Designing a nanobody against an Actinomycetes SEC-C motif-containing protein

Target, the SEC-C motif-containing protein: MHRGEETAETAVRLMRSRFSAFAVEDEAYLLATWHPATRPERIGFDDGTRWTRLEVVRTEGGGPEDDRGLVEFRAHYLAGTEPGEMHEVSRFVRHDGRWVYVRGKVS

Starting nanobody, numbered sequentially along the chain: QVQLVESGGALVQPGGSLRLSCAASGFIDSVLFLRWYRQAPGKEREWVAGMIVKDSRTSYEDSVKGRFTISRDDARNTVYLQMNSLKPEDTAVYYCNVATFISYWGQGTQVTVSS

Predicted structure:
């Protein structure tokens, strides 16, 4: 284990950190934690949406000793002044020893 | 890699109709909004129509209400804008926008309404 390197220990922790990264528009972090097969070249952040809160609903796998995980969540946002939510199940896998995001499905 | 490609723009007489299409290629997960924008020469890009994907609720800019209809075909991964009773002031490049956590844009399709 390399001292001084910090990676998420679980899929849930990765999901929470990525949500924060979307909220502050941290493109480098988002790309670095995205599976290469599904990663976009660039991230176009949506000016019309402000992400406000992440509510984790359930998880399936994604623990420290797992290789795969699902995180079901509600991501709350403001579109202008109107509140809304996105309900998604995100899939995570270990890639080169690190948790990465693969893709999601809106439910 | 995601790409959005608009089509269906054309030269049409006032009072005519057009249907614009926006085909998505590649994988787009977690789509939240589907939108159409337009940009006339010398003007800023303006929102025209939108759909909240979760419940298919639509909304429209006042000048196009009753004339334009946004719709989708999930099987074809395509978004449409049906434009009826076209007016010269509808002349613009029309852009498709798909929003998830991130926003994807097409390159636009030209609509010209002229005698």
């Amino acid at each position: 284990m390399h001292r001084g390197e910090e990676t998420a220990e679980t899929a849930v922790r990765l999901m929470r950190s990525r949500f924060s990264a979307f909220a502050v528009e941290d493109e480098a972090y988002l790309l670095a934690t995205w599976h290469p097969a599904t990663r976009p070249e660039r991230i176009g952040f949506d000016d019309g949406t402000r992400w406000t809160r992440l509510e984790v609903v359930r998880t399936e796998g994604g623990g420290p000793e797992d290789d795969r995980g699902l995180v079901e969540f509600r991501a709350h946002y403001l579109a202008g002044t109107e509140p809304g939510e996105m309900h998604e199940v995100s899939r995570f896998v270990r890639h080169d020893g690190r948790w990465v995001y693969v893709r999601g499905k809106v439910s | 890699q995601v790409q959005l490609v608009e089509s269906g723009g054309a030269l049409v007489q006032p009072g005519g109709s057009l249907r614009l299409s926006c085909a998505a290629s590649g994988f787009i997960d977690s789509v939240l909004f589907l939108r159409w924008y337009r940009q006339a020469p010398g003007k800023e890009r303006e929102w025209v129509a939108g759909m909240i994907v979760k419940d298919s609720r639509t909304s429209y800019e006042d000048s196009v209400k009753g004339r334009f209809t946004i719709s989708r075909d999930d099987a074809r991964n395509t978004v449409y804008l049906q434009m009826n009773s076209l007016k010269p002031e509808d002349t613009a490049v029309y852009y498709c926008n798909v929003a998830t956590f991130i926003s994807y844009w097409g390159q636009g399709t030209q609509v010209t309404v002229s005698s």

All structures and binding effects described here come from computation, and none has been measured.

1. What does S30A do in the binder's CDR1? It makes no appreciable difference to the score, so the starting design remains the running best. Serine lies against target M86 and E88 and hydrogen-bonds to E88. Alanine keeps the packing without the hydroxyl, which suggests that this bond contributes little.

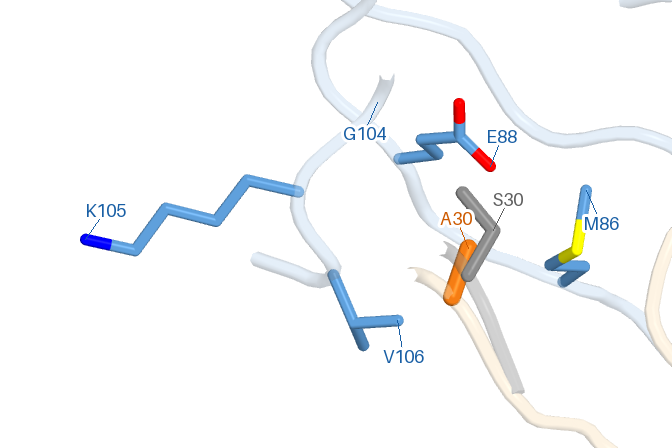
S30A is shown with the old side chain in gray, the new one in orange, and target residues, including M86 and E88, in blue. Throughout, dashed lines are the polar contacts of just the one model drawn; only those that persist from model to model count as bonds in the text.

2. How does F101P fare in CDR3? It gives a predicted loss. Binder F101 sits in a hydrophobic pocket formed by target F19, F22, W51, F73, A75 and M86. The proline design cannot be placed reliably, plausibly because proline fills little of that pocket and also constrains the loop.

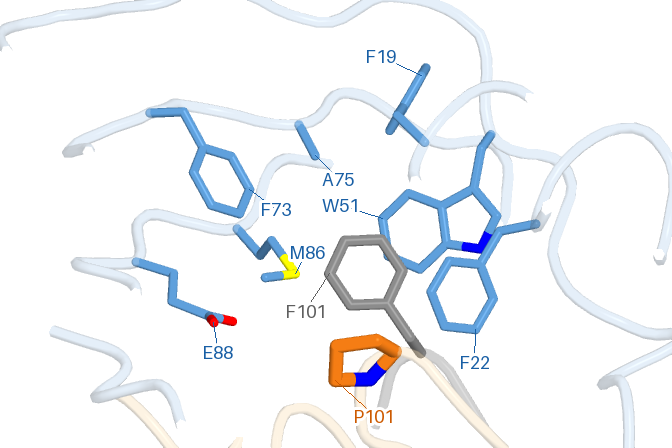
F101P is shown with target F19, F22, W51, F73, A75 and M86.

3. What follows from V31L/R35E? The pair is predicted to destabilize the complex, and its binding geometry is uncertain. Binder V31 only grazes target V106, whereas binder R35 forms a salt bridge with target D46. Facing that aspartate with another acid is a likely cause, though the two changes are not separated.

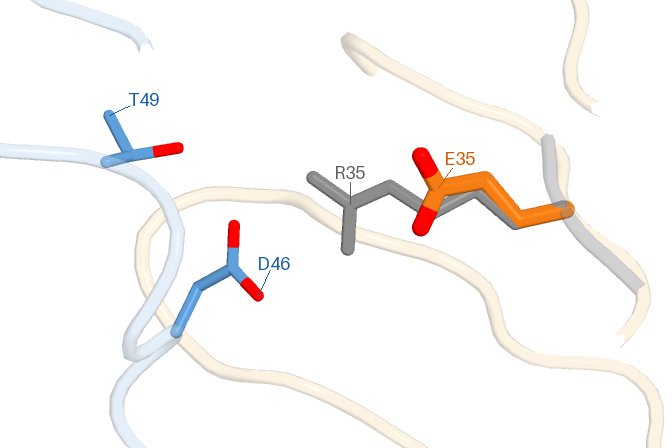
R35E is overlaid on the earlier design's pose, near target D46 and T49.

4. And R35P on its own? This design is inferior by the score, with no dependable model of the complex. Proline cannot form the salt bridge to target D46, and it may also disturb the binder's strand by removing a backbone hydrogen-bond donor.

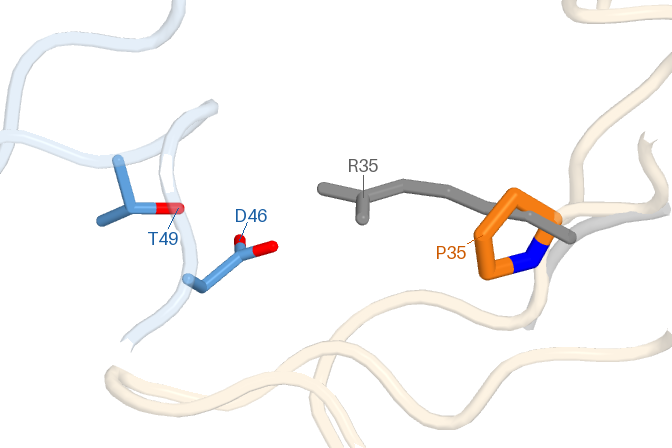
R35P is overlaid on the earlier design's pose, beside target D46 and T49.

5. What happens with S30D/A99M? The result is a predicted loss, without a clear binding arrangement. Aspartate would put negative charge where binder S30 bonds to target E88. Methionine adds bulk where binder A99 just brushes target D46. Either repulsion or crowding could be responsible.

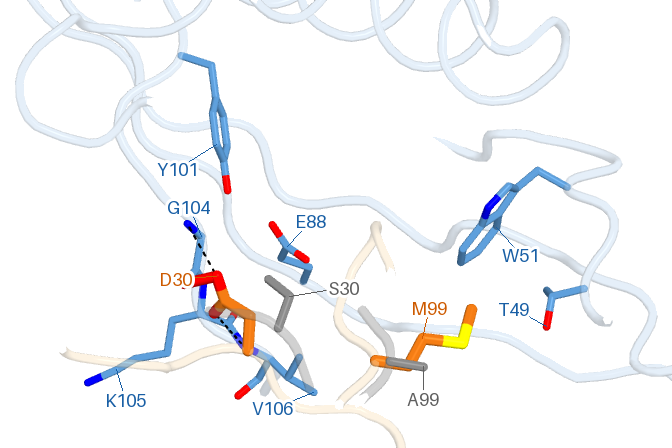
S30D/A99M is shown with target residues including T49, W51 and E88.

6. How does S30G/F101S compare with the running best? It is inferior by the score, and its placement on the target is unresolved. Glycine removes the side chain that meets target M86 and E88, while serine leaves a small polar group to fill the aromatic pocket. Designs 1 and 2 make the missing phenylalanine the likelier cause, without proving it.

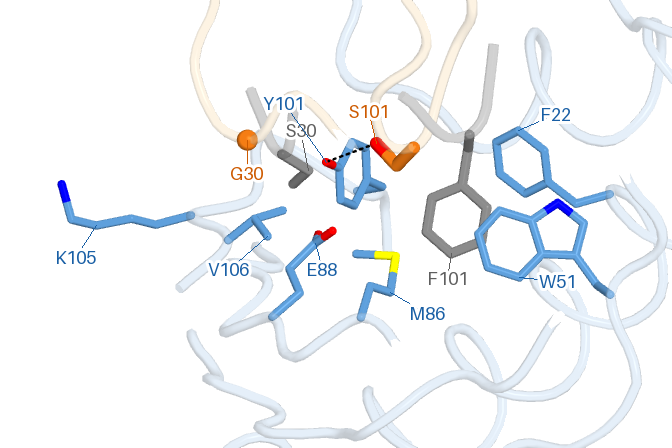
S30G/F101S is shown with target residues including F22, W51, M86 and E88.

7. What is the effect of F33G? It is predicted to destabilize the complex, and no trustworthy arrangement emerges. Binder F33 rests against target Y77. Glycine gives up that aromatic contact and makes the backbone more flexible, and both effects may matter.

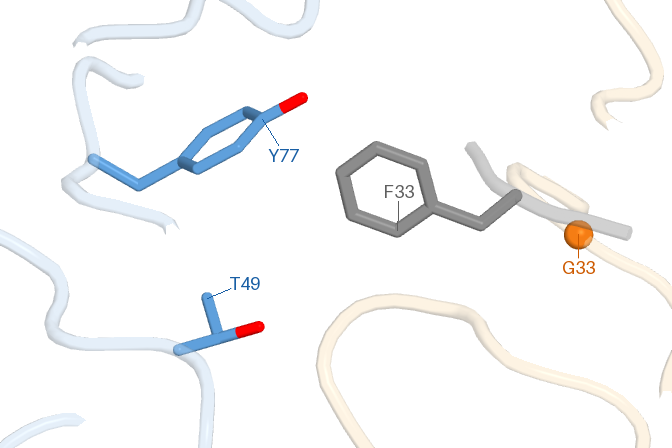
F33G is shown beside target T49 and Y77.

8. What about R35S? Serine brings a predicted loss and leaves the docking uncertain. It is easier on a strand than proline, but too short and uncharged to reproduce arginine's salt bridge with target D46. The long, positive side chain therefore seems to be what counts here.

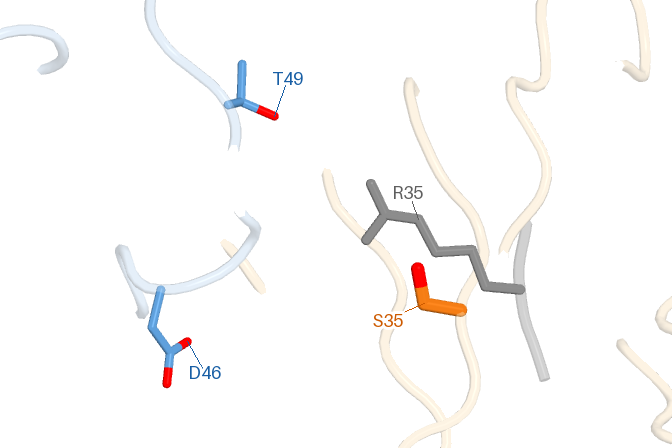
R35S is shown near target D46 and T49.

9. Where does I102F lead? The design is inferior by the score. Binder I102 nestles against target F22 and I43, but with phenylalanine the complex cannot be modelled convincingly. Both side chains are hydrophobic, so the wider, rigid ring may simply have the wrong shape.

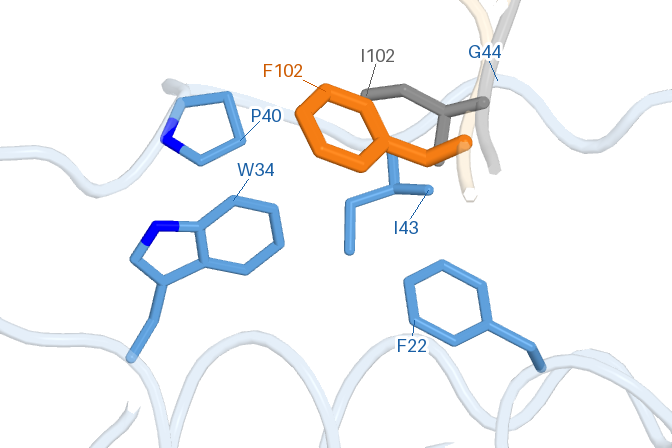
I102F is shown with target F22, W34, P40, I43 and G44.

10. What comes of L32V/I102T? Together they give a predicted loss, with no settled binding mode. Valine shortens binder L32, which contacts target W51, Y77 and M86. Threonine brings a hydroxyl to the nonpolar patch at target F22 and I43. That mismatch is a reasonable suspect, but neither change is isolated.

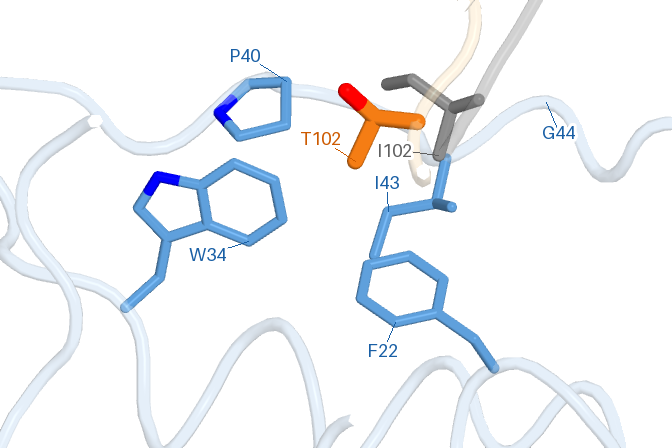
The I102T change is shown with target F22, W34, P40, I43 and G44.

11. How does L32N perform? It gives a large predicted gain and becomes the running best. Leucine packs against target W51, Y77 and M86. Asparagine keeps M86, leaves W51 and hydrogen-bonds to Y77. Elsewhere, binder I102 picks up target W34, and binder S30 lets go of target E88. A more compact side chain may allow the loops to seat better, with the new bond possibly helping.

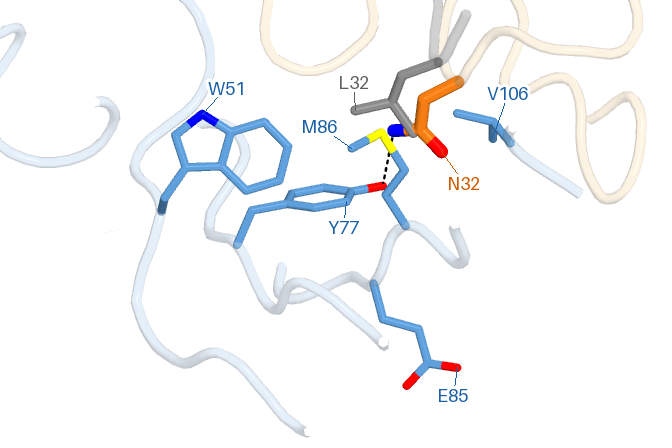
L32N is shown with target residues including W51, Y77 and M86.

12. With N32 in place, what does V31I/T100W do? It is predicted to destabilize the complex. Binder position 31 still only skims target V106. Binder T100 contacts target M86 and V106, and tryptophan adds W51, A75, Y77 and a hydrogen bond to E88. Binder K54 also gains contacts, but binder F101 loses target M15 and M86. The tryptophan may be competing with its neighbor for the pocket.

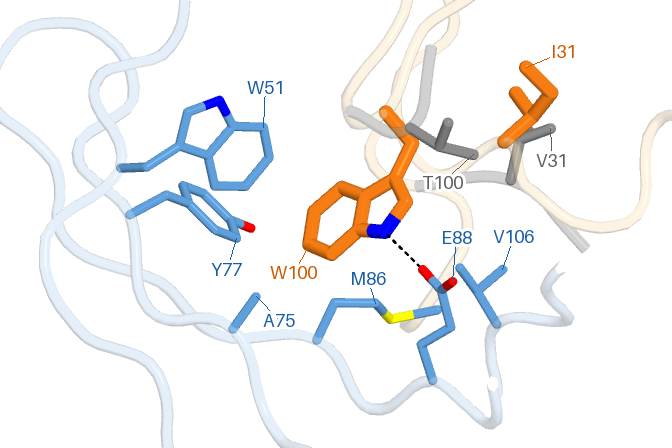
V31I/T100W is shown with target W51, A75, Y77, M86, E88 and V106.

13. What is the result of A99R/F101W? The predicted loss is large, and the binder finds no reliable position. Binder A99 lies against target D46, where arginine offers a complementary charge but much more bulk. Tryptophan enlarges the ring in the pocket around target F19, F22 and W51. Crowding at either site could explain the outcome.

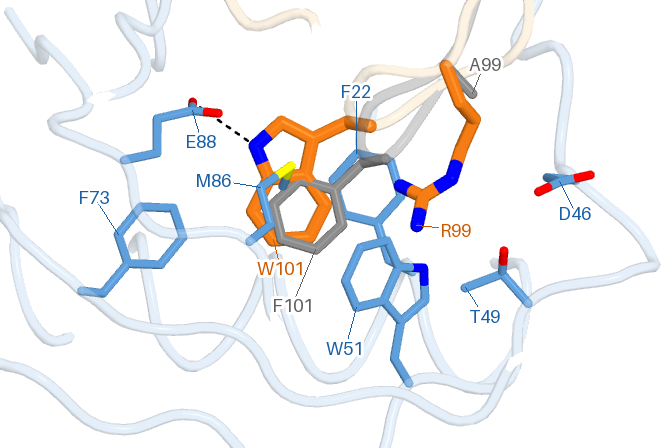
A99R/F101W is shown with target residues including F22, D46, W51 and F73.

14. How does I28L/T100G turn out? It is superior by the score and becomes the running best, retaining N32. Binder position 28 has no persistent target contact before or after. Glycine reduces threonine's packing on target M86 and V106 to light touches on W51 and M86, and binder D29 gains a backbone-to-backbone hydrogen bond with target V106. Extra room or flexibility beside binder F101 may help, although an indirect effect of I28L cannot be excluded.

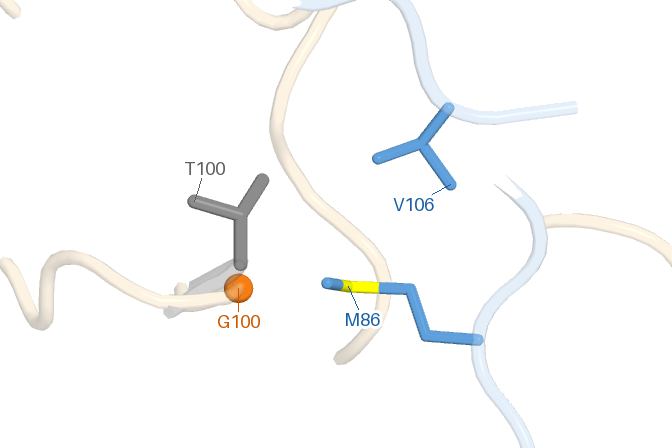
The T100G change is shown beside target M86 and V106.

15. What does A99F/F101W do to this running best? It is predicted to destabilize the complex substantially. Binder A99 hardly reaches target D47, while phenylalanine presses on target D46 and T49. Tryptophan retains the pocket contacts of binder F101 and adds a hydrogen bond to target E88. Binder I102 and S103 gain contacts too, so the contacts do not explain the loss. As in design 13, the two bulky replacements cannot be judged separately.

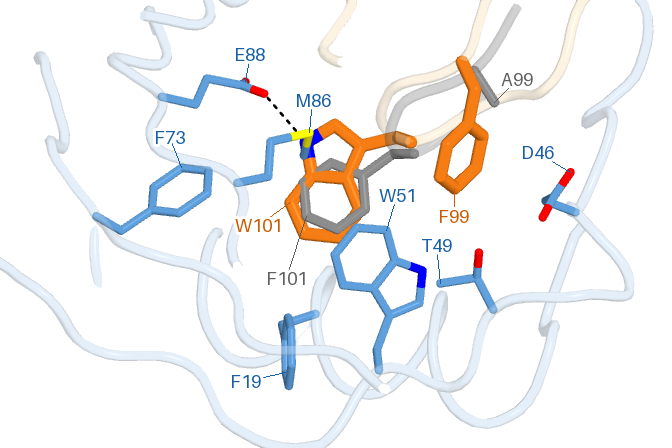
A99F/F101W is shown with target residues including F19, D46, T49, W51 and E88.

16. And N97E? The outcome is a predicted loss. Binder N97 makes only slight contact with target D47, but glutamate places a negative charge close to target D46. Repulsion from this acidic loop is the natural inference.

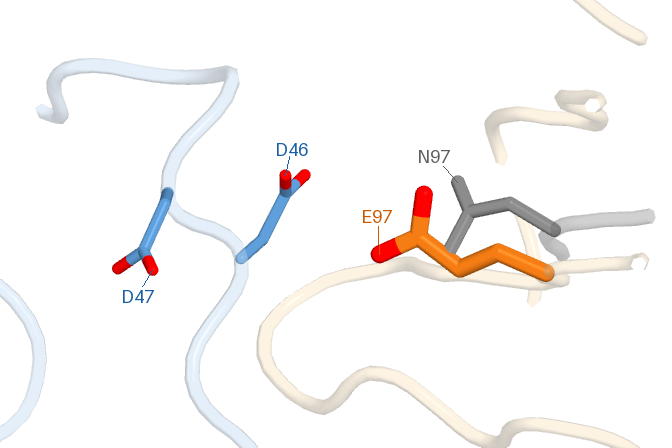
N97E is shown near target D46 and D47.

17. How does N32V/F33V compare? It is about level by the score, and design 14 remains the running best. Binder N32, which by now only packs on target M86, gives way to a valine that also reaches W51 and Y77. Binder position 33 trades packing on target T49 and Y77 for glancing contacts. Binder D29 swaps its bond to target V106 for bonds to Y101 and G104, while binder F101 and I102 give up some packing. These shifts may offset one another, and they suggest that position 32 need not be polar.

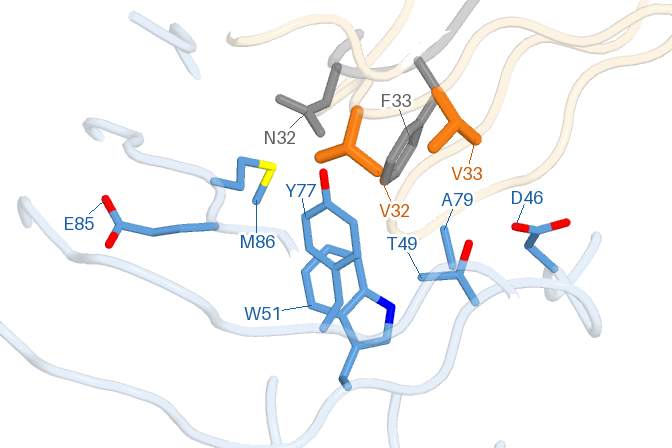
N32V/F33V is shown with target residues including T49, W51, Y77 and M86.

18. What happens with N32M? Methionine is inferior by the score. It keeps asparagine's contact with target M86 and adds packing on Y77, so lost contacts are not the explanation. The longer side chain may be harder to accommodate.

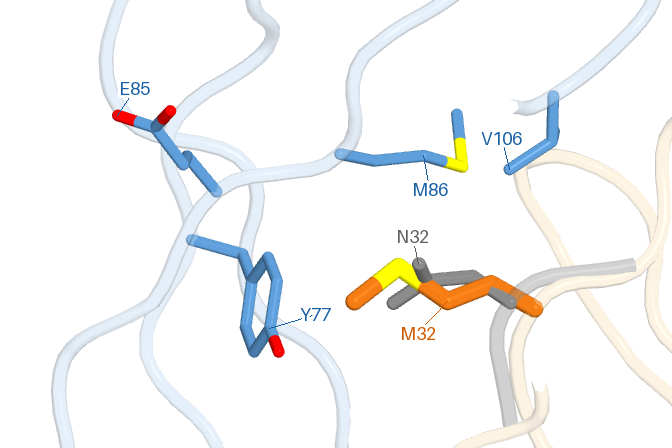
N32M is shown with target Y77, E85, M86 and V106.

19. What does N32L, a return to the original residue, do? It is predicted to destabilize the complex. Leucine also adds target Y77 to the M86 contact, while binder D29 shifts toward target R103 and G104 and loses its backbone bond with V106. That bond is also absent in design 17, so it is unlikely to be the whole explanation. A preference for a compact residue fits designs 11, 17 and 18 as well.

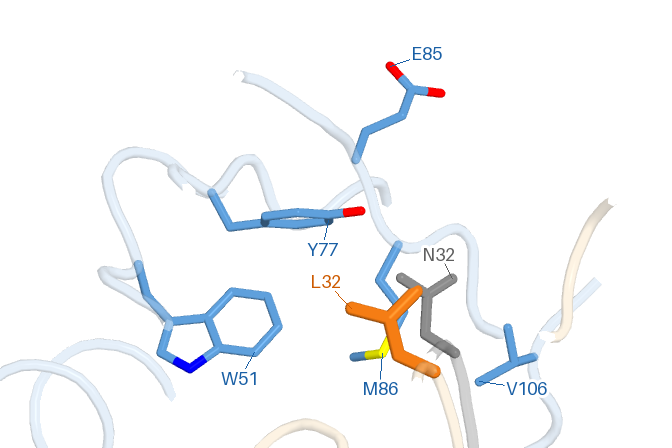
N32L is shown with target residues including W51, Y77, M86 and V106.

The best overall is design 14, which carries I28L/L32N/T100G and is far superior to the start by the score.

Its sequence: QVQLVESGGALVQPGGSLRLSCAASGFLDSVNFLRWYRQAPGKEREWVAGMIVKDSRTSYEDSVKGRFTISRDDARNTVYLQMNSLKPEDTAVYYCNVAGFISYWGQGTQVTVSS

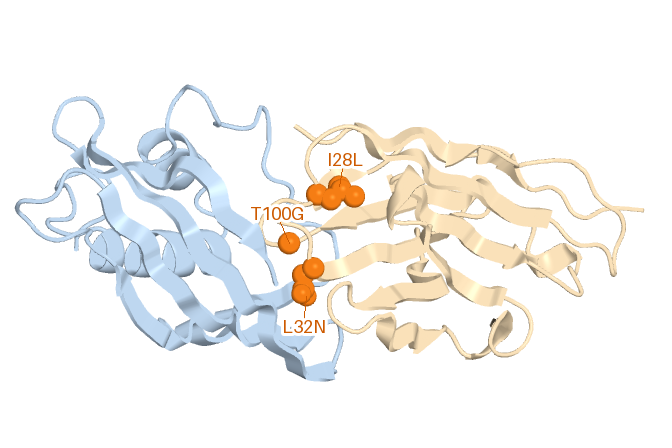
The whole final complex is shown with the target in pale blue, the binder in pale orange and the side chains that differ from the start as orange spheres.

What does this target want from a binder? The predictions favor phenylalanine at binder position 101, filling the pocket of target M15, F19, F22, W51, F73, A75 and M86. Next to it they favor isoleucine at 102, against target W34, P40 and I43. Small neighbors appear to suit this anchor, with alanine at 99 and glycine at 100, although the changes there were only tested in pairs.

At the target's acidic loop, the predictions favor positive and hydrogen-bonding partners. In the final model, binder R35 forms a salt bridge with target D47, and binder framework R45 forms one with D46. Binder Y37 and S103 also bond to D47, and backbone bonds join binder S103 to target I43 and binder D29 to target V106.

In CDR1, the predictions favor a compact residue at 32, with asparagine the best supported, and a side chain at 33 to meet target T49 and Y77. Position 30 tolerates alanine in the starting design. They argue against removing R35, adding acid near target D46, changing the shape of F101 or I102, and adding bulk at 32, 99 or 100 merely to make more contacts.